Substitutions in a minibinder against a cyanobacterial Wzt C-terminal domain protein

The binder covers a largely nonpolar surface made of a short helix, strands and neighbouring loops, with several charged side chains among them. This surface belongs to the target, a Wzt C-terminal domain-containing protein from Cyanobacteriota, and the sequence shown may be just one domain of it.

Target sequence: MAKSASSTKAPRTQAQPKQQTHSETRARYTLGPVSFELSDFRIQGTADDLSVPSPEQSPSIIAEDEIFLATLNIRFNKSPRSALLMCLGTQIIVNLHFEGQGRQTSELDMAAIIVTQKGEFAYAVELEGLPSDLEMHPGLYEVSATVEVGSAEHECSPFVLGYGYMSDLLLQVHPAI

The binder has 63 residues, forming a short strand and three helices.

Starting sequence: RRIYQFDFEGLTEEEQYEQFAEFVIEMFGRRRGKEKIRILAEYARENGMPVAARAFEDFLERL

Computed backbone of the complex, before any changes:
Amino acid sequence: MAKSASSTKAPRTQAQPKQQTHSETRARYTLGPVSFELSDFRIQGTADDLSVPSPEQSPSIIAEDEIFLATLNIRFNKSPRSALLMCLGTQIIVNLHFEGQGRQTSELDMAAIIVTQKGEFAYAVELEGLPSDLEMHPGLYEVSATVEVGSAEHECSPFVLGYGYMSDLLLQVHPAI
Amino acid sequence: RRIYQFDFEGLTEEEQYEQFAEFVIEMFGRRRGKEKIRILAEYARENGMPVAARAFEDFLERL
């Protein structure tokens, strides 16, 4: 079972099509057929007090005072060398990049770090954010994720063993009401 | 940030695992890297990777 960053809030779910993202993964000269895929990149609001009965409110349209959950899945190829890499306990660094559209919006990053576990090839990542705490002013944000495997945070001698990214996710932040 | 490059051209499977062990030493240093390689050797033996297990065990003896 995949490991994930913890969150105290559950995402609200709606019967609307998920926002599609473009994903691309790349393993840079790792051991043999070591590769990974990124999937299901989403940002969803968590407000439980949505007493408004409309099922059409997009999970990716959130209030400035609404906690959001950003999630994505990482799946490594099941090969002997991937298994050894997982067993080694390497670091996976996930960075989210938010670029606001317009002068009143901002640019910020969020990060999560996962250490691989032996026998585990799938990892679910969750990052929690609150726009008001992050100074994400109301507006439209383009969101992308980068994933680096084998990061330096574990040792003094930093190496990158793999790199992936996903892009074209949209997040709209509106003022608190 | 340094990208680690493996050069597997012309290497046997065992030699490729030796290069992986060298990477582990460079990544974690000698002391911690040696412990990691010991763990990898045991994992490989338990999980049907006898060539990897032997390569790591031989590497540890030469270290």

All structures and binding effects described here are computed, and none has been measured. Each design makes substitutions in the template, the best binder so far, which at first is the starting sequence.

What does F8Y/M27G do to the starting binder?

Prediction: Predicted affinity rises, and this design becomes the template. In the loop after the binder's strand, Y8 keeps phenylalanine's contact with target L31 and adds target G32. In the first helix, M27 only grazes the target, and glycine does likewise, so little packing is given up. Either substitution could account for the gain.

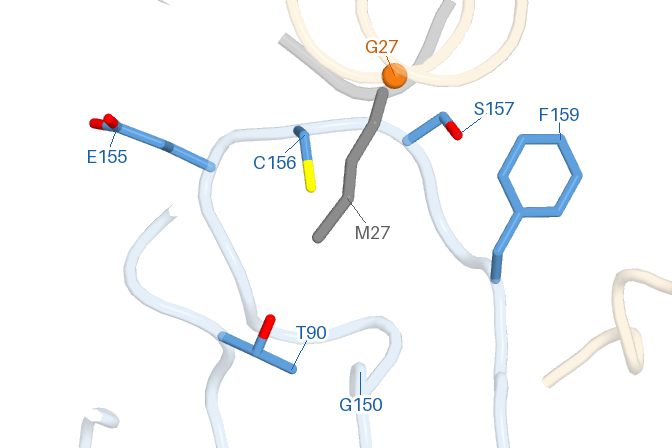
M27G near target T90, G150, S157 and F159, with the old side chain gray, the new residue orange and target residues blue. These views use one predicted model apiece and draw its polar contacts as dashes; the text counts only contacts that most of the models share.

How does F23H, in the first helix, fare?

Prediction: Predicted affinity falls sharply. Binder F23 lies against target F159 and L161, whereas histidine reaches only F159. Binder R2 also loses a backbone hydrogen bond to target P158. The smaller, more polar ring is probably a poor match for this hydrophobic patch.

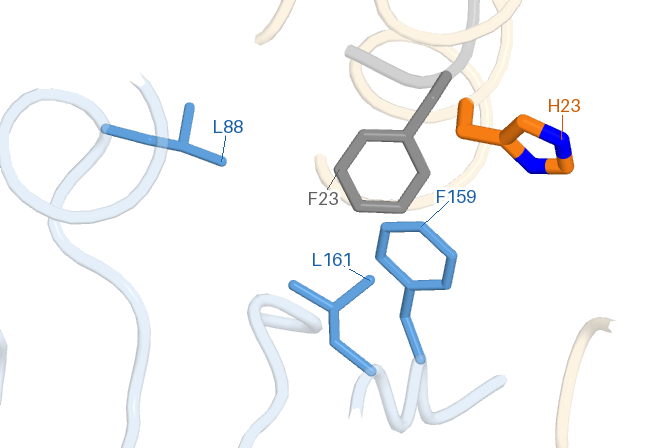
F23H with target L88, F159 and L161.

What follows from I3F/E26A?

Prediction: The pair brings a rise in predicted affinity, and both substitutions are carried forward. On the binder's strand, I3 just brushes target V160, while phenylalanine rests against both V160 and Y163. In the first helix, A26 retains glutamate's contact with target F159 without placing a charge beside that ring. Binder K36 also gains a salt bridge to target E153. Both changes plausibly suit nonpolar surroundings, but their shares are unknown.

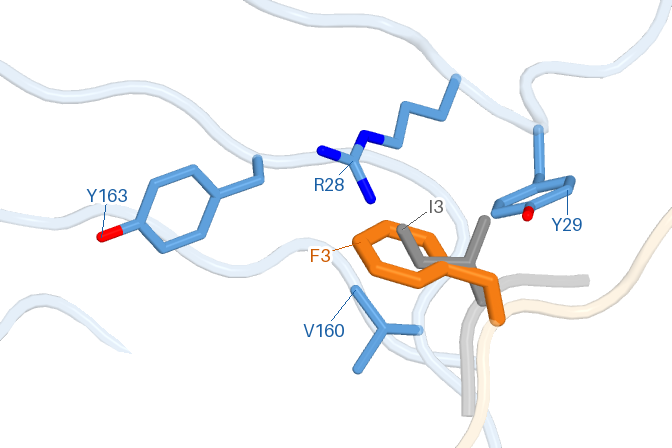
I3F with target R28, Y29, V160 and Y163.

What if two phenylalanines become leucines, in F6L/F56L?

Prediction: Modelled affinity falls. In the binder's loop, F6 packs against target L31, but leucine only skims target T30. In the third helix, L56 hardly reaches target L84, which F56 covers. Leucine seems too short at one or both sites.

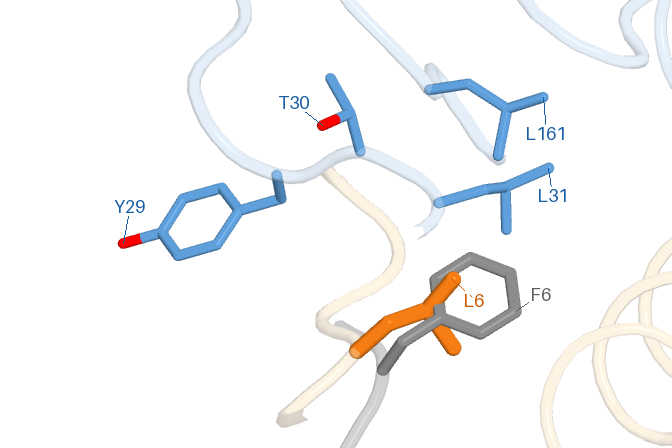
F6L with target Y29, T30, L31 and L161.

How does the template respond to F23L/M49L?

Prediction: There is a large fall in predicted affinity. Binder residue 23 trades target S151 and L161 for P158 and F159, the binder shifts on the surface, and its R1 loses a salt bridge to target E148. In the loop after the second helix, L49 keeps methionine's contacts with target P80 and L84. That casts suspicion on position 23, without proving it responsible.

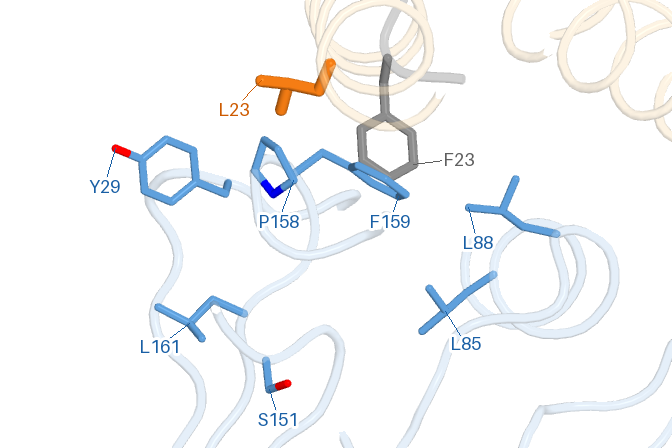
F23L with target S151, P158, F159 and L161.

What happens with G27L, in the first helix?

Prediction: Predicted affinity falls. Glycine makes only glancing contacts, while leucine presses against target S151 and F159. In exchange, binder F23 and F28 both lose target S151. A bulky side chain here may crowd out its neighbours' packing.

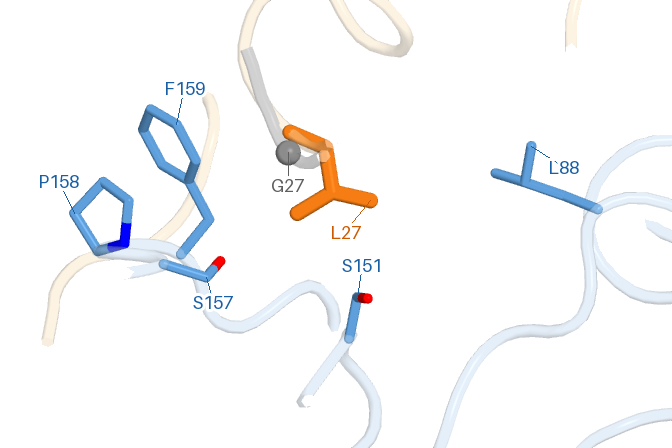
G27L with target S151, S157, P158 and F159.

What is the effect of F3W/F20E?

Prediction: The result is a fall in computed affinity. W3 keeps the strand's contacts with target V160 and Y163 and spreads onto R26, R28, L161 and G162. In the first helix, E20 gives up phenylalanine's packing against target L84, gaining a salt bridge to target R81 and a hydrogen bond to the backbone of target G32. The cost of putting a charge among leucines may outweigh these additions, although tryptophan could also be at fault.

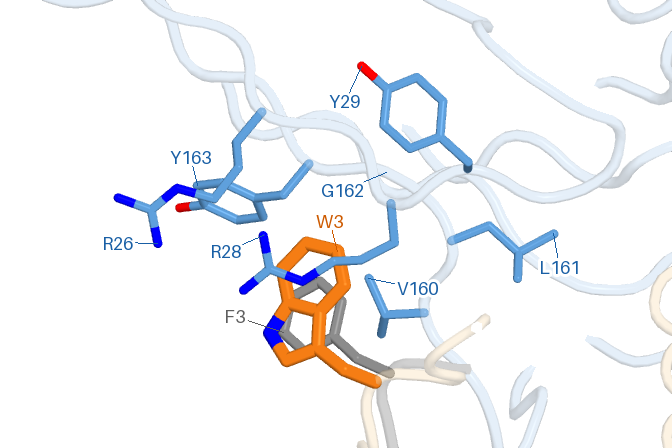
F3W with target R26, R28, V160 and Y163.

What does Y4H do on the binder's strand?

Prediction: Predicted affinity falls steeply. Y4 lies against target F159 and shares a backbone hydrogen bond with target V160. Histidine holds no lasting contact, the binder moves, and its R1 and R2 lose hydrogen bonds to the target backbone. The tyrosine ring probably helps keep the two strands aligned.

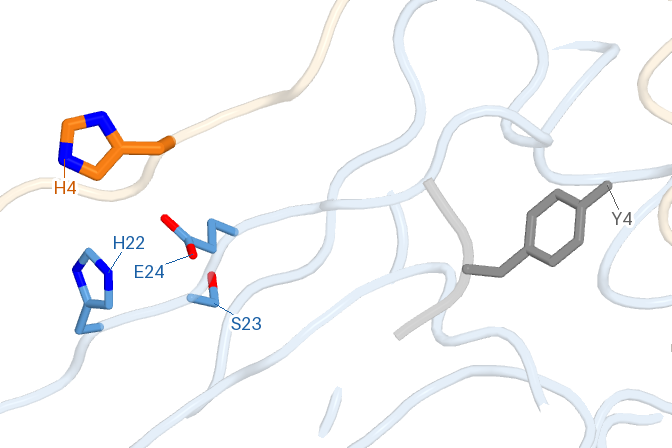
Y4H, with the old binder overlaid on the new pose, near target H22, S23 and E24.

And A26W, in the first helix?

Prediction: Here modelled affinity falls. Tryptophan touches target F159, as alanine does, but binder Y4 loses that same partner and binder F6 loses target L31. The large ring may compete with Y4 for space.

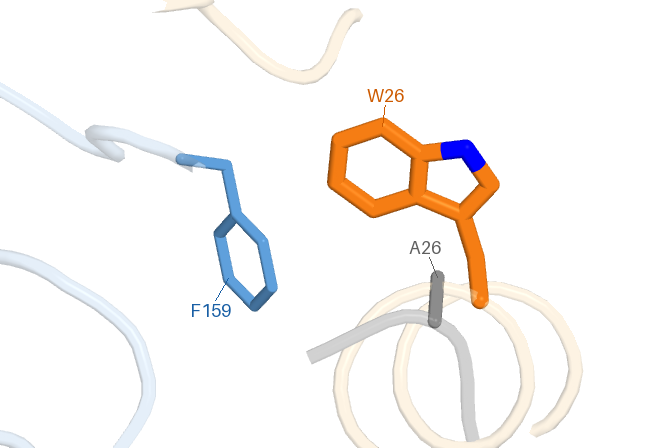
A26W beside target F159.

Where does F3I/F20I lead?

Prediction: It leads to a fall in predicted affinity. Restoring isoleucine on the strand leaves only faint contact with target V160 and Y163. Binder I20 meets target R81 in place of L31 and L84, the two leucines that F20 spans. Both sites lose aromatic packing, and either could explain the result.

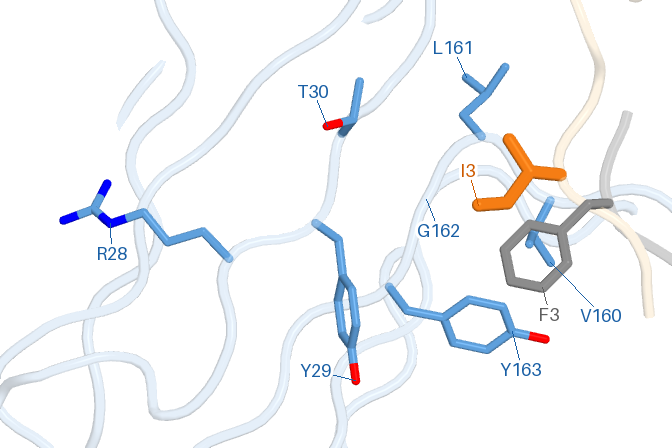
F3I with target Y29, V160, L161 and Y163.

How does F23M compare with the template?

Prediction: Predicted affinity rises, so M23 joins the template. Methionine keeps the contact with target L161 and drops the one with S151, while binder R1 and R2 each lose a hydrogen bond to the target backbone. The contacts do not explain the gain. One possibility is that a flexible, unbranched, nonpolar chain fits here more easily than a ring or leucine.

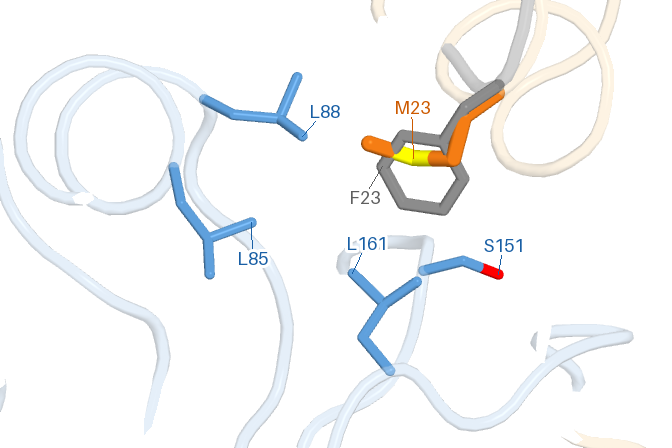
F23M with target L85, L88, S151 and L161.

What comes of reversing two charges, with R2E/R38E?

Prediction: Computed affinity falls a long way. On the strand, E2 keeps arginine's backbone hydrogen bond to target V160, and residue 38, in the second helix, has no stable target contact in either form. Elsewhere, binder R32 and K36 both lose salt bridges to target E153. A more negative binder may be less suited to the target's nearby glutamates.

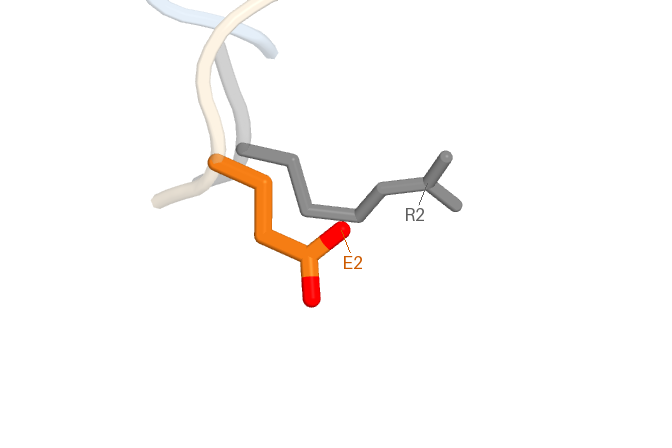
R2E, with no target residue near enough to be drawn.

What does Y8Q/Y43I change?

Prediction: Predicted affinity falls heavily. In the template, Y8 sits against target L31, and Y43, in the second helix, covers target A83, C87 and K118. The new design cannot be placed reliably on the target, so its contacts are unknown. Losing either ring might remove needed packing.

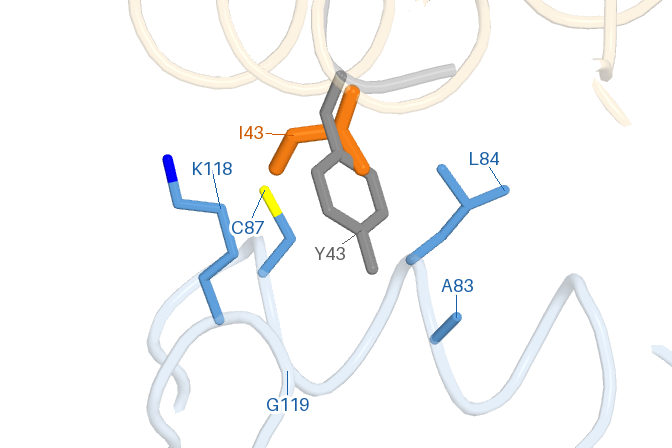
Y43I, overlaid on the template's pose, with target A83, L84, C87 and K118.

How about F3N/R32L?

Prediction: A steep fall in modelled affinity follows. Binder F3 nestles among target Y29, V160 and Y163, while R32, in the second helix, pairs with target E153. No dependable binding arrangement emerges for this design. Asparagine offers little nonpolar surface and leucine cannot form a salt bridge, so both may contribute.

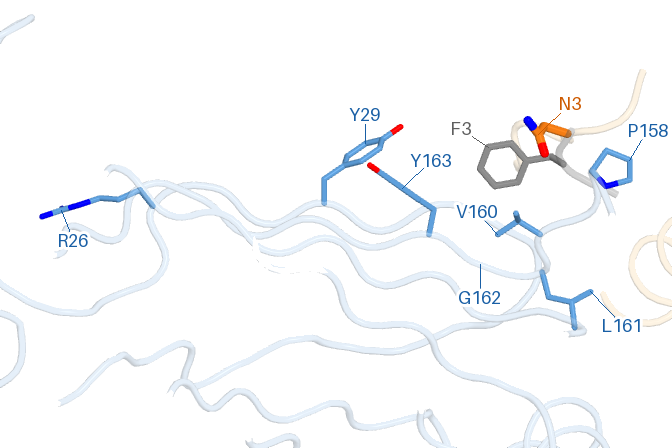
F3N with target Y29, V160 and Y163.

What happens when R1F/F3W alters the start of the chain?

Prediction: Predicted affinity falls greatly. Binder R1 forms a salt bridge with target E148 and lies along P158 and V160, whereas phenylalanine touches E148 and Y163 with no charge to offer. W3 keeps target Y163 but exchanges Y29 and V160 for R26. The bridge from binder K36 to target E153 also disappears. Lost charge pairing and displaced packing are both plausible causes.

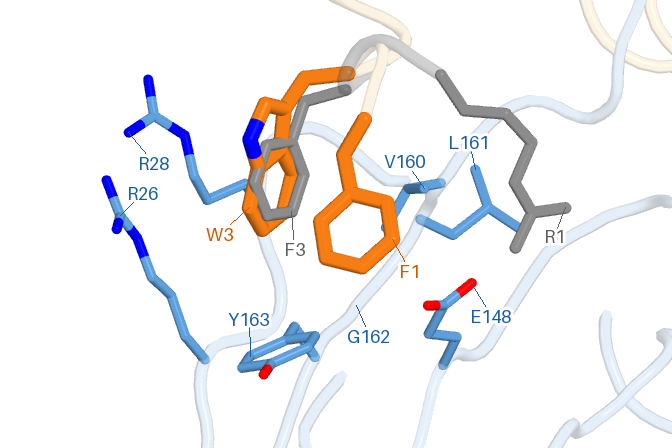
R1F/F3W with target R26, E148, V160 and Y163.

What does L40I do in the second helix?

Prediction: Predicted affinity is essentially unchanged, and the template keeps L40. Leucine contacts target L84, C87 and L88, and isoleucine retains the latter two. Binder F20 picks up target L88 as binder F28 loses it, suggesting that the packing can adjust to a similar nonpolar side chain.

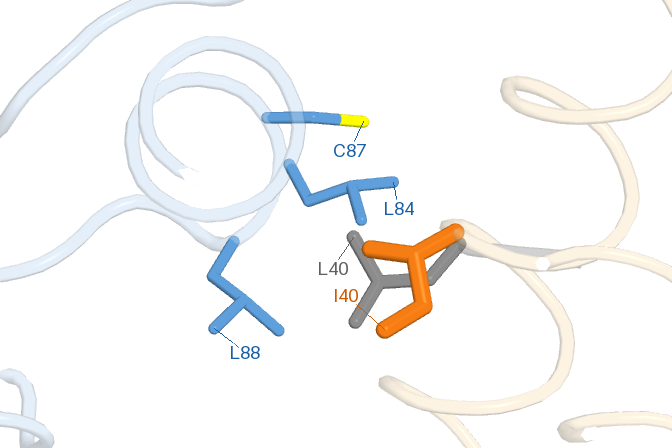
L40I with target L84, C87 and L88.

How does K36R/A44K, in the same helix, turn out?

Prediction: Expected affinity falls sharply. Binder K36 lies against target L88, hydrogen bonds to its backbone and forms a salt bridge with target E153. Binder A44 lightly touches target L84. The new design's placement is too uncertain to assign contacts. Arginine may not reproduce lysine's fit, or a long charged chain at 44 may disturb the nearby nonpolar packing.

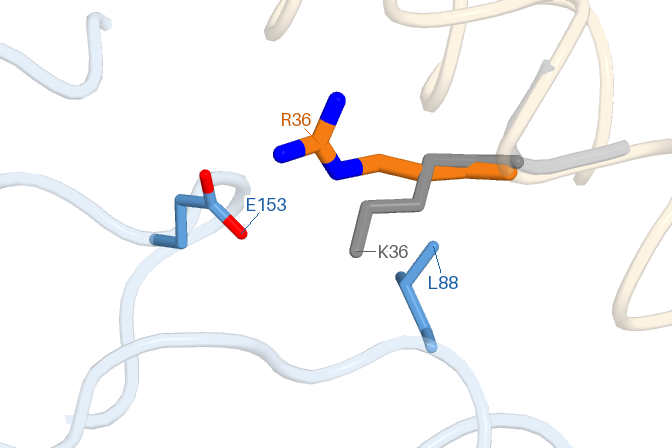
K36R, overlaid on the template's pose, with target L88 and E153.

What results from F20A/Y43W?

Prediction: The fall in predicted affinity is large. The template's F20 spans target L31 and L84, and its Y43 rests on target A83, C87 and K118. With no trustworthy model of the new complex, the cause is uncertain: alanine could leave a cavity, and tryptophan could be too bulky.

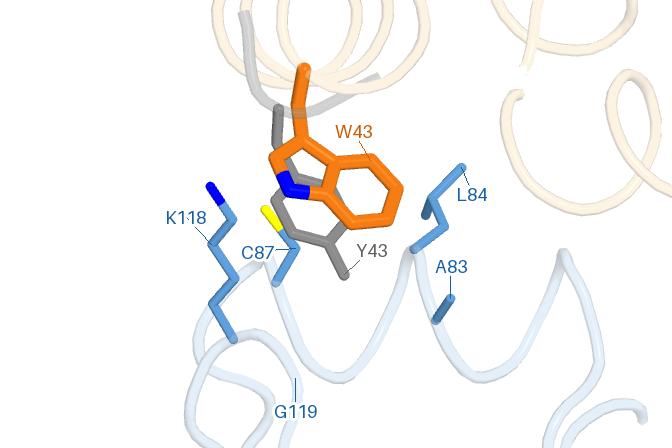
Y43W with target A83, L84, C87 and K118.

What does adding a hydroxyl through F6Y do?

Prediction: Modelled affinity falls far below the template's. Binder F6 fits against target Y29, T30 and L31, whereas tyrosine makes no persistent contact. Binder Y17 also loses target R81, and binder A26 loses target F159. The site may lack room or a hydrogen bonding partner for the hydroxyl.

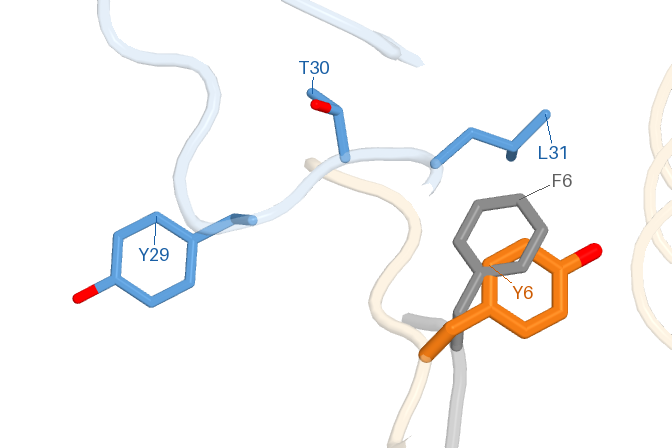
F6Y with target Y29, T30 and L31.

The best design overall carries I3F/F8Y/F23M/E26A/M27G. Its predicted affinity is far above that of the starting binder, and its interface is modelled with confidence.

Final sequence: RRFYQFDYEGLTEEEQYEQFAEMVIAGFGRRRGKEKIRILAEYARENGMPVAARAFEDFLERL

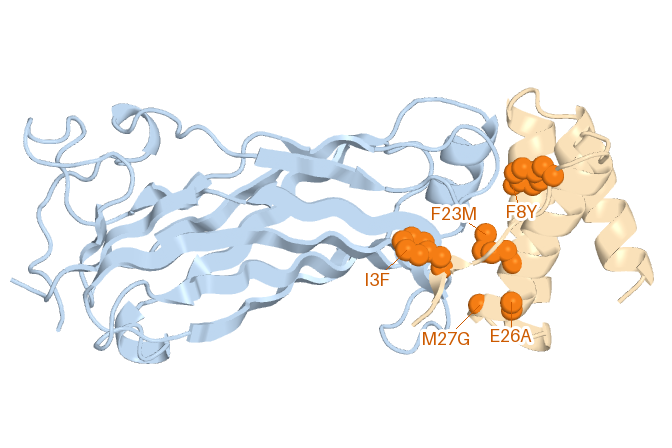
The whole final complex, with the target pale blue, the binder pale orange and side chains that differ from the start as orange spheres.

What does this target want from a binder?

The predictions favor a short strand that hydrogen bonds to the backbone of target V160, supported by aromatic side chains. Binder F3 meets target Y29, V160 and Y163, binder Y4 meets target F159, and binder F6 lies along target Y29 to L31. Even the modest changes Y4H and F6Y are each strongly disfavored.

From the helices, the favored design supplies nonpolar cover for target L84, C87 and L88 through binder F20, L40, Y43 and F56. Position 40 accepts isoleucine, while the evidence for the other three comes only from paired substitutions. Against target L161, methionine is the best residue tried at binder position 23. Near target F159, small residues are preferred at binder positions 26 and 27.

The predictions also favor keeping positive charges, with binder R1 facing target E148 and binder R32 and K36 facing target E153, though these too are changed only in pairs. They argue against replacing arginines with glutamates, putting histidine at position 23, or adding bulk that gains contacts at the expense of neighbouring side chains.